Interviewer: The target is an IclR-like helix-turn-helix domain-containing protein from Azoarcus, possibly just one domain of it.

Target sequence: MLLARYEIRNLRRWFDDFDRDILLPILLGEIALHNIGAYENGAGTRKTLDDPDDLCPLKPCNAYSIAAATGLPRETVRRKIVRLIELGWIRKRHNGHLYVTAEAINHFGSILGTRQLSELLTTADRARRLIDK

Starting minibinder, 73 residues: DDDDEEVVRVQYFMFRFSIRIVVEDEDMSNAEKRRQLRQVRDRVDRFARRRGVDNERIRALRRALRRLLRRLQ

The predicted pose of the binder on its target:
């Protein structure tokens, strides 16, 4: 019950931002995760906060790699990418590589870094108390 | 408290990600890069003000943005 409530709340939030098309937030998230690449998974060899020019290189992706990652048909992914570009959440660069925009990171990052994080921590605390009974 | 520290860490990552997205865009003019980075700067300042935060992460972001904006003039 508790985890399902958390997940449904997150899904409803994504619907409102994406014209109620659930595939759009899934694809945006997949593109963002590809762009981050191994850096956030990482060894963290560059953990210093003081080097502003050590902005880890982004990893490119394209419609083919996103379709493979999501299991969606390539033509479906291509149509949804067009919509994400129209919404301003991604850019396609001259070589077909896909990147999220700073606007998308700001909009969804503030939601993730505040409301969703707080809700996750609260949900975890509640779950721990239920298990401990 | 500890939850506020984790929020700051996540937002710090998101601000760095935003900077990387702008800086690495070869198709974006320097004028557009400056516009985008000024917007990131304004978001950092707003976040710091709302949270009452002035730590090394926030100061590092501000230094990076000042340096980058000078380079793009």
């Amino acid at each position: 019950m508790l985890l399902a409530r958390y997940e449904i709340r997150n899904l409803r939030r994504w619907f409102d931002d994406f014209d109620r098309d659930i595939l759009l937030p899934i694809l945006l998230g997949e593109i963002a995760l590809h762009n981050i690449g191994a850096y956030e998974n990482g060894a963290g060899t560059r953990k210093t906060l003081d080097d502003p020019d050590d902005l880890c290189p982004l990893k490119p992706c394209n419609a083919y790699s996103i379709a493979a990652a999501t299991g969606l048909p390539r033509e479906t992914v291509r149509r949804k990418i067009v919509r994400l570009i129209e919404l301003g959440w991604i850019r396609k660069r001259h070589n077909g590589h896909l990147y999220v925009t700073a606007e998308a990171i700001n909009h969804f990052g503030s939601i993730l870094g505040t409301r969703q994080l707080s809700e996750l921590l609260t949900t975890a605390d509640r779950a721990r108390r239920l298990i401990d009974k | 408290d500890d939850d506020d520290e984790e929020v700051v860490r996540v937002q710090y990552f998101m601000f760095r990600f935003s900077i990387r997205i702008v800086v690495e865009d070869e198709d974006m003019s320097n004028a557009e890069k400056r516009r985008q980075l000024r917007q990131v700067r304004d978001r950092v300042d707003r976040f710091a003000r709302r949270r009452g935060v002035d730590n090394e992460r926030i100061r590092a972001l501000r230094r990076a943005l000042r340096r980058l904006l000078r380079r793009l003039q």

Where is the site?

Designer: The binder's first helix lies against target helices, strands and a long loop. Both the structures and the effects on binding are computed, not measured.

Interviewer: Each step is compared with the best design so far. What does Q11E+R67K do?

Designer: It ranks about the same, so the starting design stays. Position 11 remains marginal, while Lys67, on the third helix, trades a salt bridge to target Asp53 for one to Asp50.

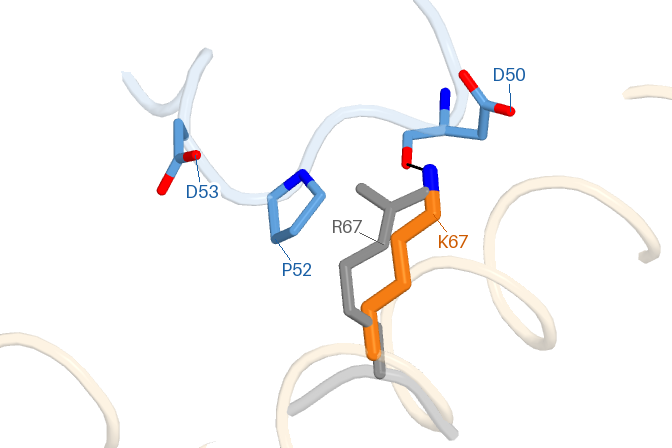
R67K near target Asp50, Pro52 and Asp53, with the old side chain gray, the new orange and the target blue. The close-ups each come from a single predicted structure, whose polar contacts are dashed; the text counts only contacts that most of the models share.

Interviewer: And E24Q+R43H?

Designer: Predicted binding is stronger, and both are kept. Gln24, ending the first helix, hydrogen-bonds to the target backbone at Cys56 as well as Leu58, plausibly because an amide can both donate and accept. His43 still touches target Asn106, without arginine's hydrogen bond. Neither mutation can be credited alone.

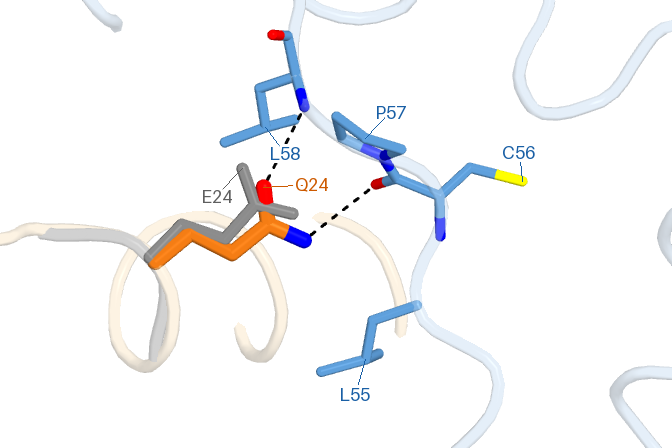
E24Q beside target Cys56, Pro57 and Leu58.

Interviewer: What about V10F+R16K+I21F+E26L?

Designer: It ranks far lower, with no reliable placement of the binder. Binder Ile21 had nestled among target Leu58, Val100 and Ile105, where a ring may not fit, though the other mutations could be responsible.

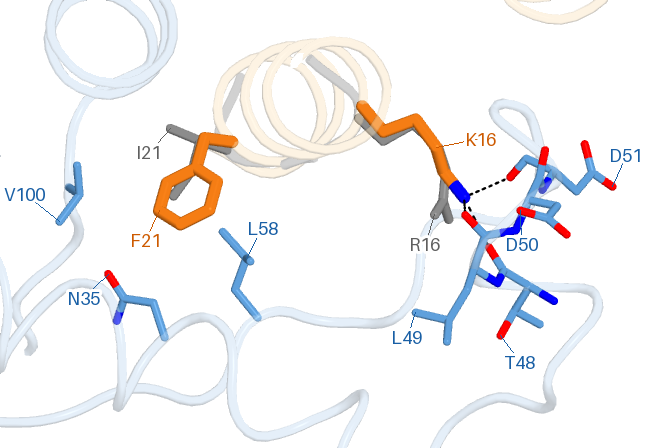
I21F and R16K with target Thr48, Leu49, Leu58 and Val100.

Interviewer: Y12L+V40H?

Designer: That is predicted to bind worse. Neither position holds the target firmly, before or after, but contacts with target Ala102, Tyr99 and Pro52 disappear elsewhere, suggesting an indirect effect.

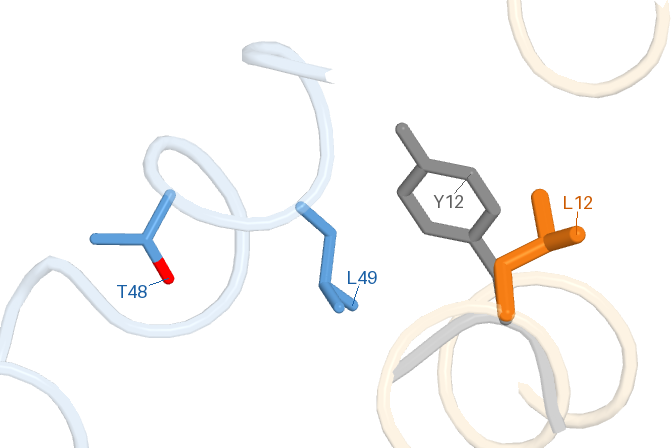
Y12L near target Thr48 and Leu49.

Interviewer: How does Y12V+D27E fare?

Designer: The ranking hardly moves, and neither is kept. Position 12 still lacks a lasting contact, and Glu27, in the binder's loop, preserves aspartate's hydrogen bonds to target His94.

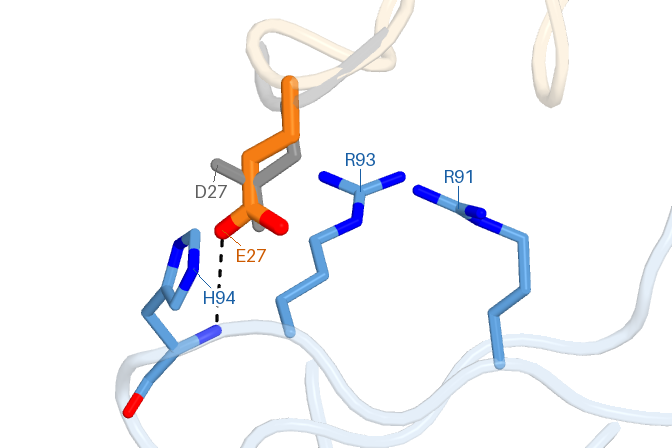
D27E beside target Arg93 and His94.

Interviewer: F17W+D27Y?

Designer: Predicted binding is far weaker, and the binding mode is uncertain. Binder Phe17 had filled a largely hydrophobic pocket including target Ile36, Leu58, Val100 and Ile105. Tryptophan may be too large, or losing Asp27's hydrogen bonds may hurt.

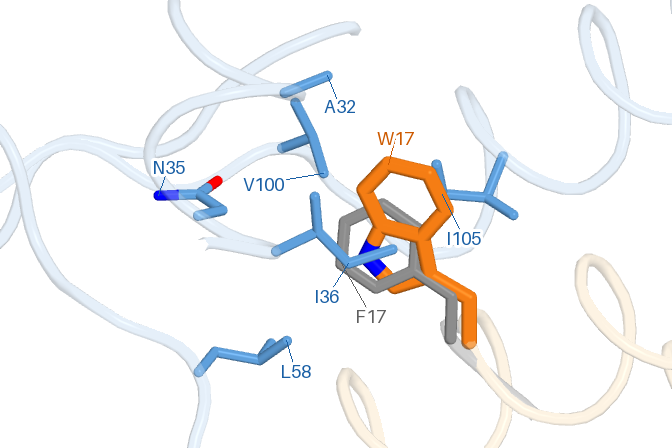
F17W among target Ile36, Leu58, Val100 and Ile105.

Interviewer: And F17M+D27S?

Designer: It also ranks far lower, without a trustworthy complex. Flexible methionine may fill the pocket less well than a flat ring, but again position 27 changes too.

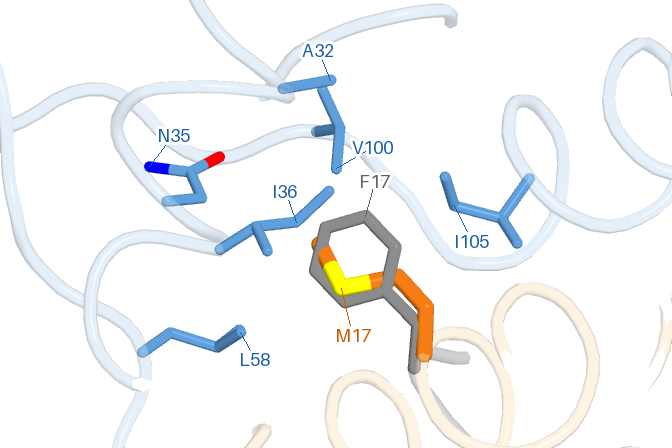
F17M among target Ile36, Leu58, Val100 and Ile105.

Interviewer: What happens with Y12Q+F13Y+D27Y+R67V?

Designer: It is predicted to destabilize the complex greatly. Binder Phe13 had touched target Ile36, Asp27 had bonded to target His94, and Arg67 had paired with target Asp53. The new structure is too uncertain to show which change matters.

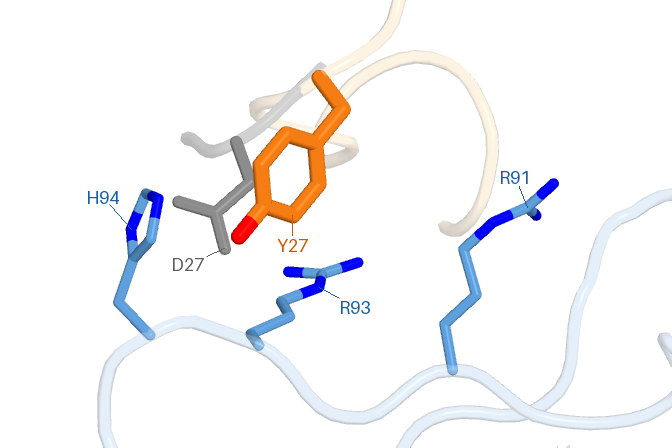
D27Y near target Arg91, Arg93 and His94.

Interviewer: R20K+E26Y?

Designer: Predicted binding is essentially unchanged, so neither is adopted. Arg20 had rested against target Leu55 and Cys56; lysine instead hydrogen-bonds to target Tyr39 and the Cys56 backbone, perhaps an even exchange. Binder Tyr26 finds no regular partner.

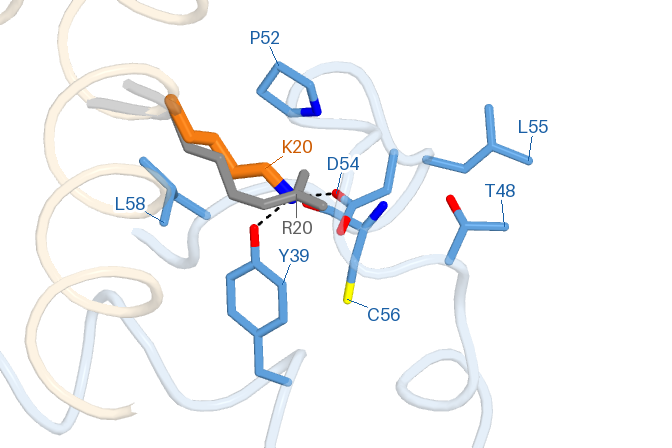
R20K with target Tyr39, Leu55 and Cys56.

Interviewer: What about D25S+R67M?

Designer: It is predicted to bind far worse. In the binder's loop, Asp25 had formed salt bridges with target Arg91 and Arg93, while serine only grazes Arg93. Met67 touches target Pro52 but cannot pair with Asp53. Losing charge pairs in both places is a likely cause.

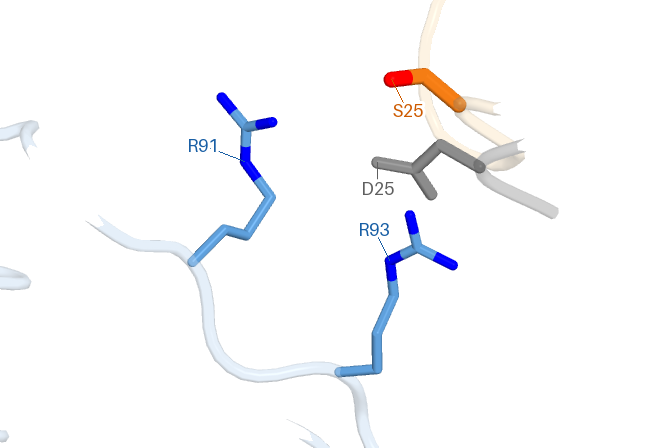
D25S beside target Arg91 and Arg93.

Interviewer: E6I+F13E?

Designer: It ranks about level and is not kept. Ile6, early in the first helix, settles against target Leu117, which glutamate only brushed. Glu13 gives up the ring's contacts with target Ile36, Tyr39 and Glu40. A gain and a loss may cancel.

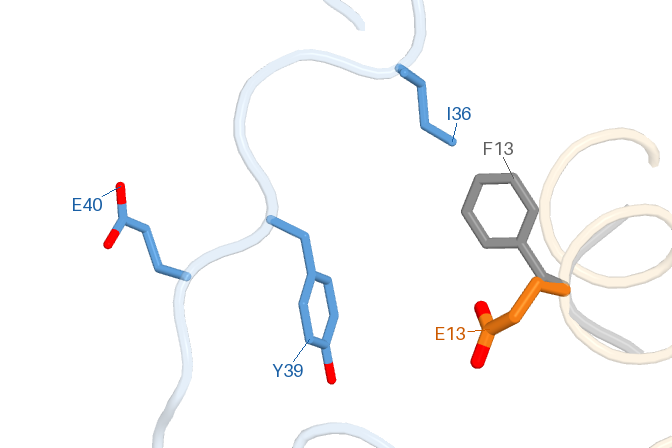
F13E near target Ile36, Tyr39 and Glu40.

Interviewer: And M14F+Q39S?

Designer: This ranks higher and becomes the best design so far. Phe14 retains methionine's contacts with target Ile105 and Gly109 and also reaches Leu112. Position 39 stays off the interface, so fuller hydrophobic packing is the likelier explanation, though the mutations come only as a pair.

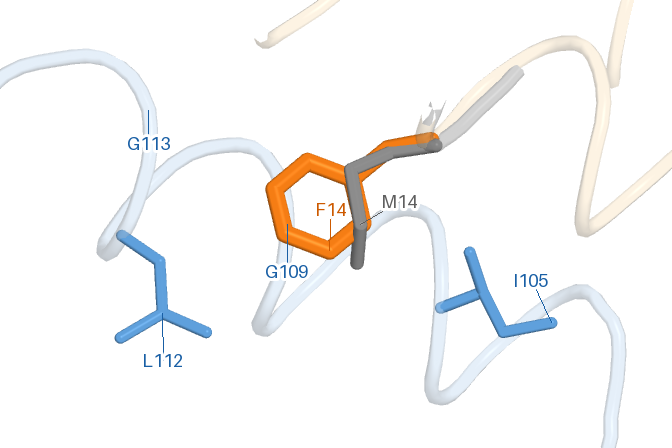
M14F with target Ile105, Gly109 and Leu112.

Interviewer: How does F13L+Q24S+D27G+R67L fare?

Designer: Predicted binding is weaker. Leu13 loses target Ile36, Ser24 loses the bonds to target Cys56 and Leu58, Gly27 releases target His94, and Leu67 drops a hydrogen bond to target Asp50. The shorter side chains may simply not reach.

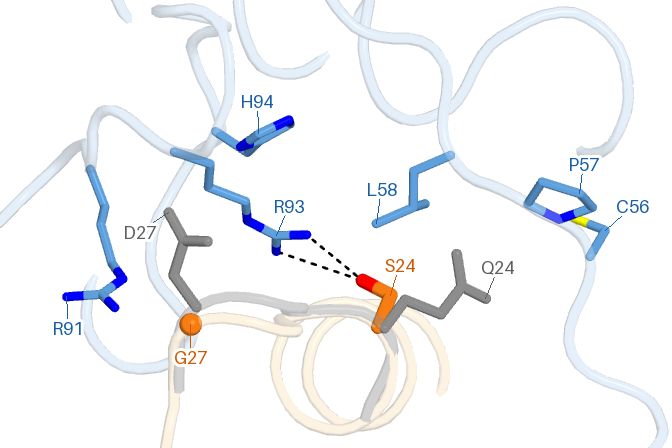
Q24S and D27G near target Cys56, Leu58, Arg93 and His94.

Interviewer: V7I+Q11N+S18A+Q36E?

Designer: The set is predicted to stabilize the complex and is carried forward. Asn11 hydrogen-bonds to the target backbone at Gly113, where glutamine used Gly109. Ala18 stays against target Ala102 and Ile105 without serine's bond to Asn106. Binder positions 7 and 36 remain peripheral. The credit belongs to the set.

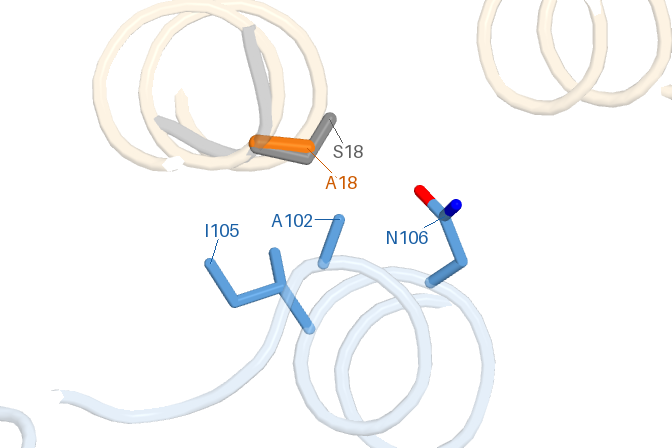
S18A beside target Ala102, Ile105 and Asn106.

Interviewer: What does F17D+F47A do?

Designer: It ranks lower. Of the target pocket, Asp17 retains only Ile36, and a charge probably suits those oily surroundings poorly. Ala47 loses a light touch on target Thr114.

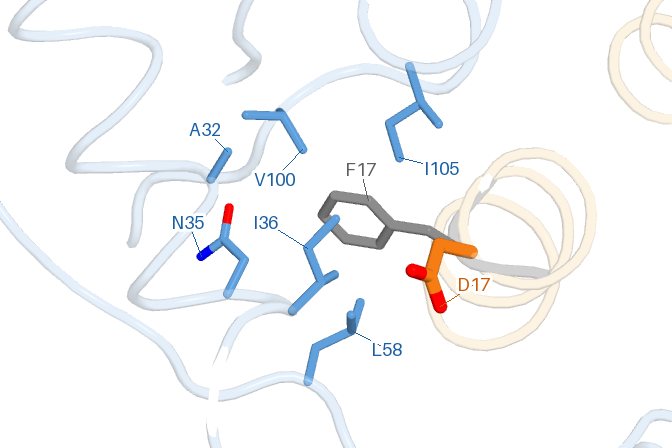
F17D with target Ile36, Leu58, Val100 and Ile105.

Interviewer: F13M+Q24N?

Designer: That is predicted to bind worse. Met13 leaves target Ile36 and Glu40. Asn24 keeps the bond to target Cys56 but loses Pro57 and Leu58, suggesting that the amide's reach matters.

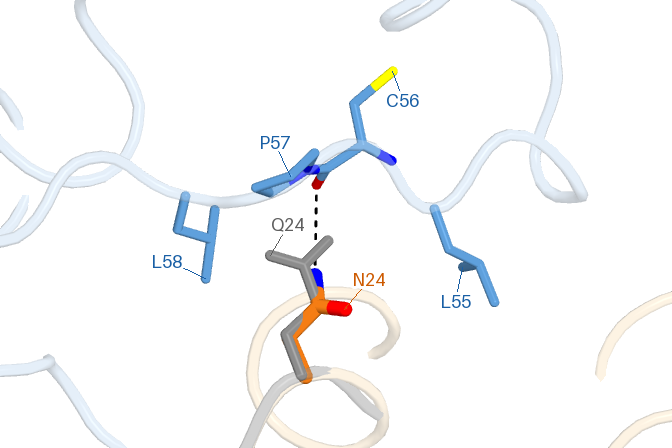
Q24N beside target Cys56, Pro57 and Leu58.

Interviewer: And F13Y+R16H?

Designer: There is little change in rank, so the best design so far stands. Tyr13 shifts from target Ile36 and Glu40 to Tyr39. His16 lies against target Tyr39 and Leu49, perhaps offsetting the loss of arginine's backbone hydrogen bonds.

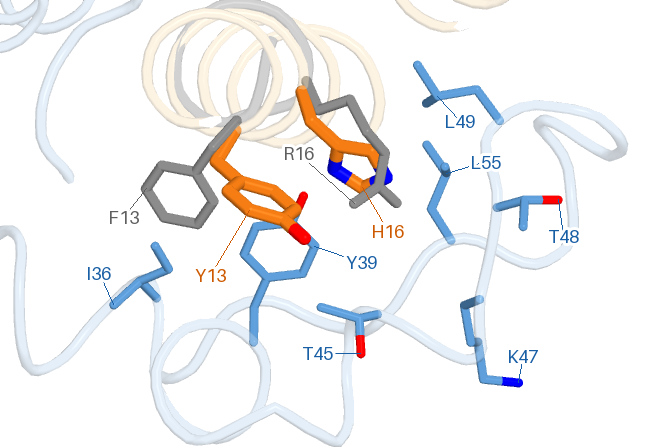
R16H and F13Y near target Ile36, Tyr39 and Leu49.

Interviewer: What about E6I+V40T?

Designer: Predicted binding is stronger, and both are kept. Ile6 again meets target Leu117, while Thr40, on the second helix, offers target Asn106 a hydrogen bond that valine's side chain cannot. E6I never appears alone, so its share is unclear.

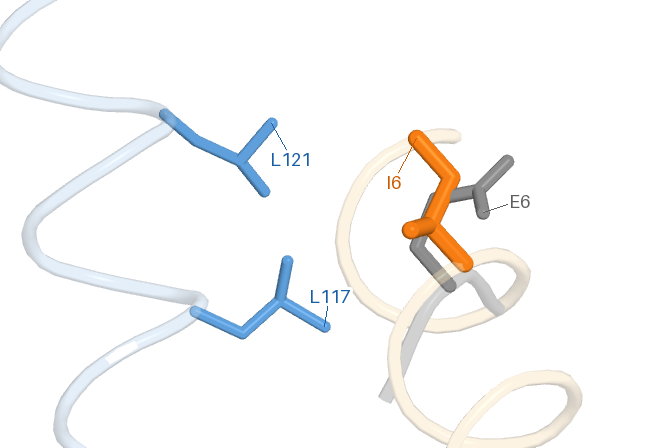
E6I beside target Leu117 and Leu121.

Interviewer: Which design ranks highest overall?

Designer: The one carrying E6I+V7I+Q11N+M14F+S18A+E24Q+Q36E+Q39S+V40T+R43H. It ranks far higher than the start, with a confidently predicted interface.

Its sequence: DDDDEIIVRVNYFFFRFAIRIVVQDEDMSNAEKRRELRSTRDHVDRFARRRGVDNERIRALRRALRRLLRRLQ

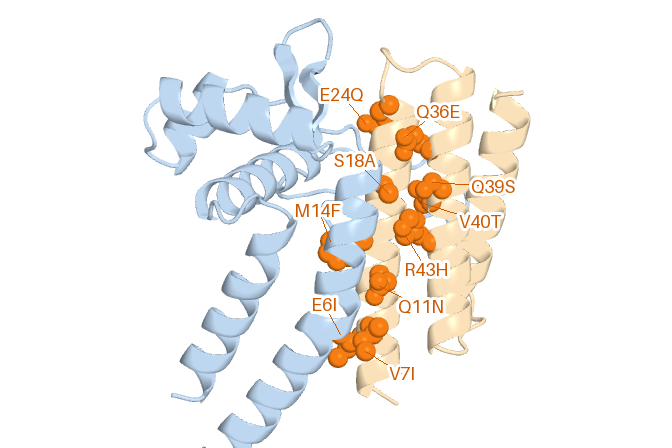
The whole final complex, target pale blue and binder pale orange, with side chains that differ from the start as orange spheres.

Interviewer: What does this target want from a binder?

Designer: The predictions favor a hydrophobic face on the first helix: Phe17 in the pocket, Ile21 and Phe14 alongside, and Ile6 against target Leu117. Around it they favor polar groups with the right reach: Gln24 and Asn11 for the target backbone, Thr40 for target Asn106, Asp25 for target Arg91 and Arg93, an acid at 27 for target His94, and a positive charge at 67 for the target's acidic loop. Binder position 13 is more tolerant.

Because the mutations come in groups, the cautions are inferences: avoid replacing Phe17, enlarging Ile21, shortening Gln24, or removing the charges at binder positions 25, 27 and 67.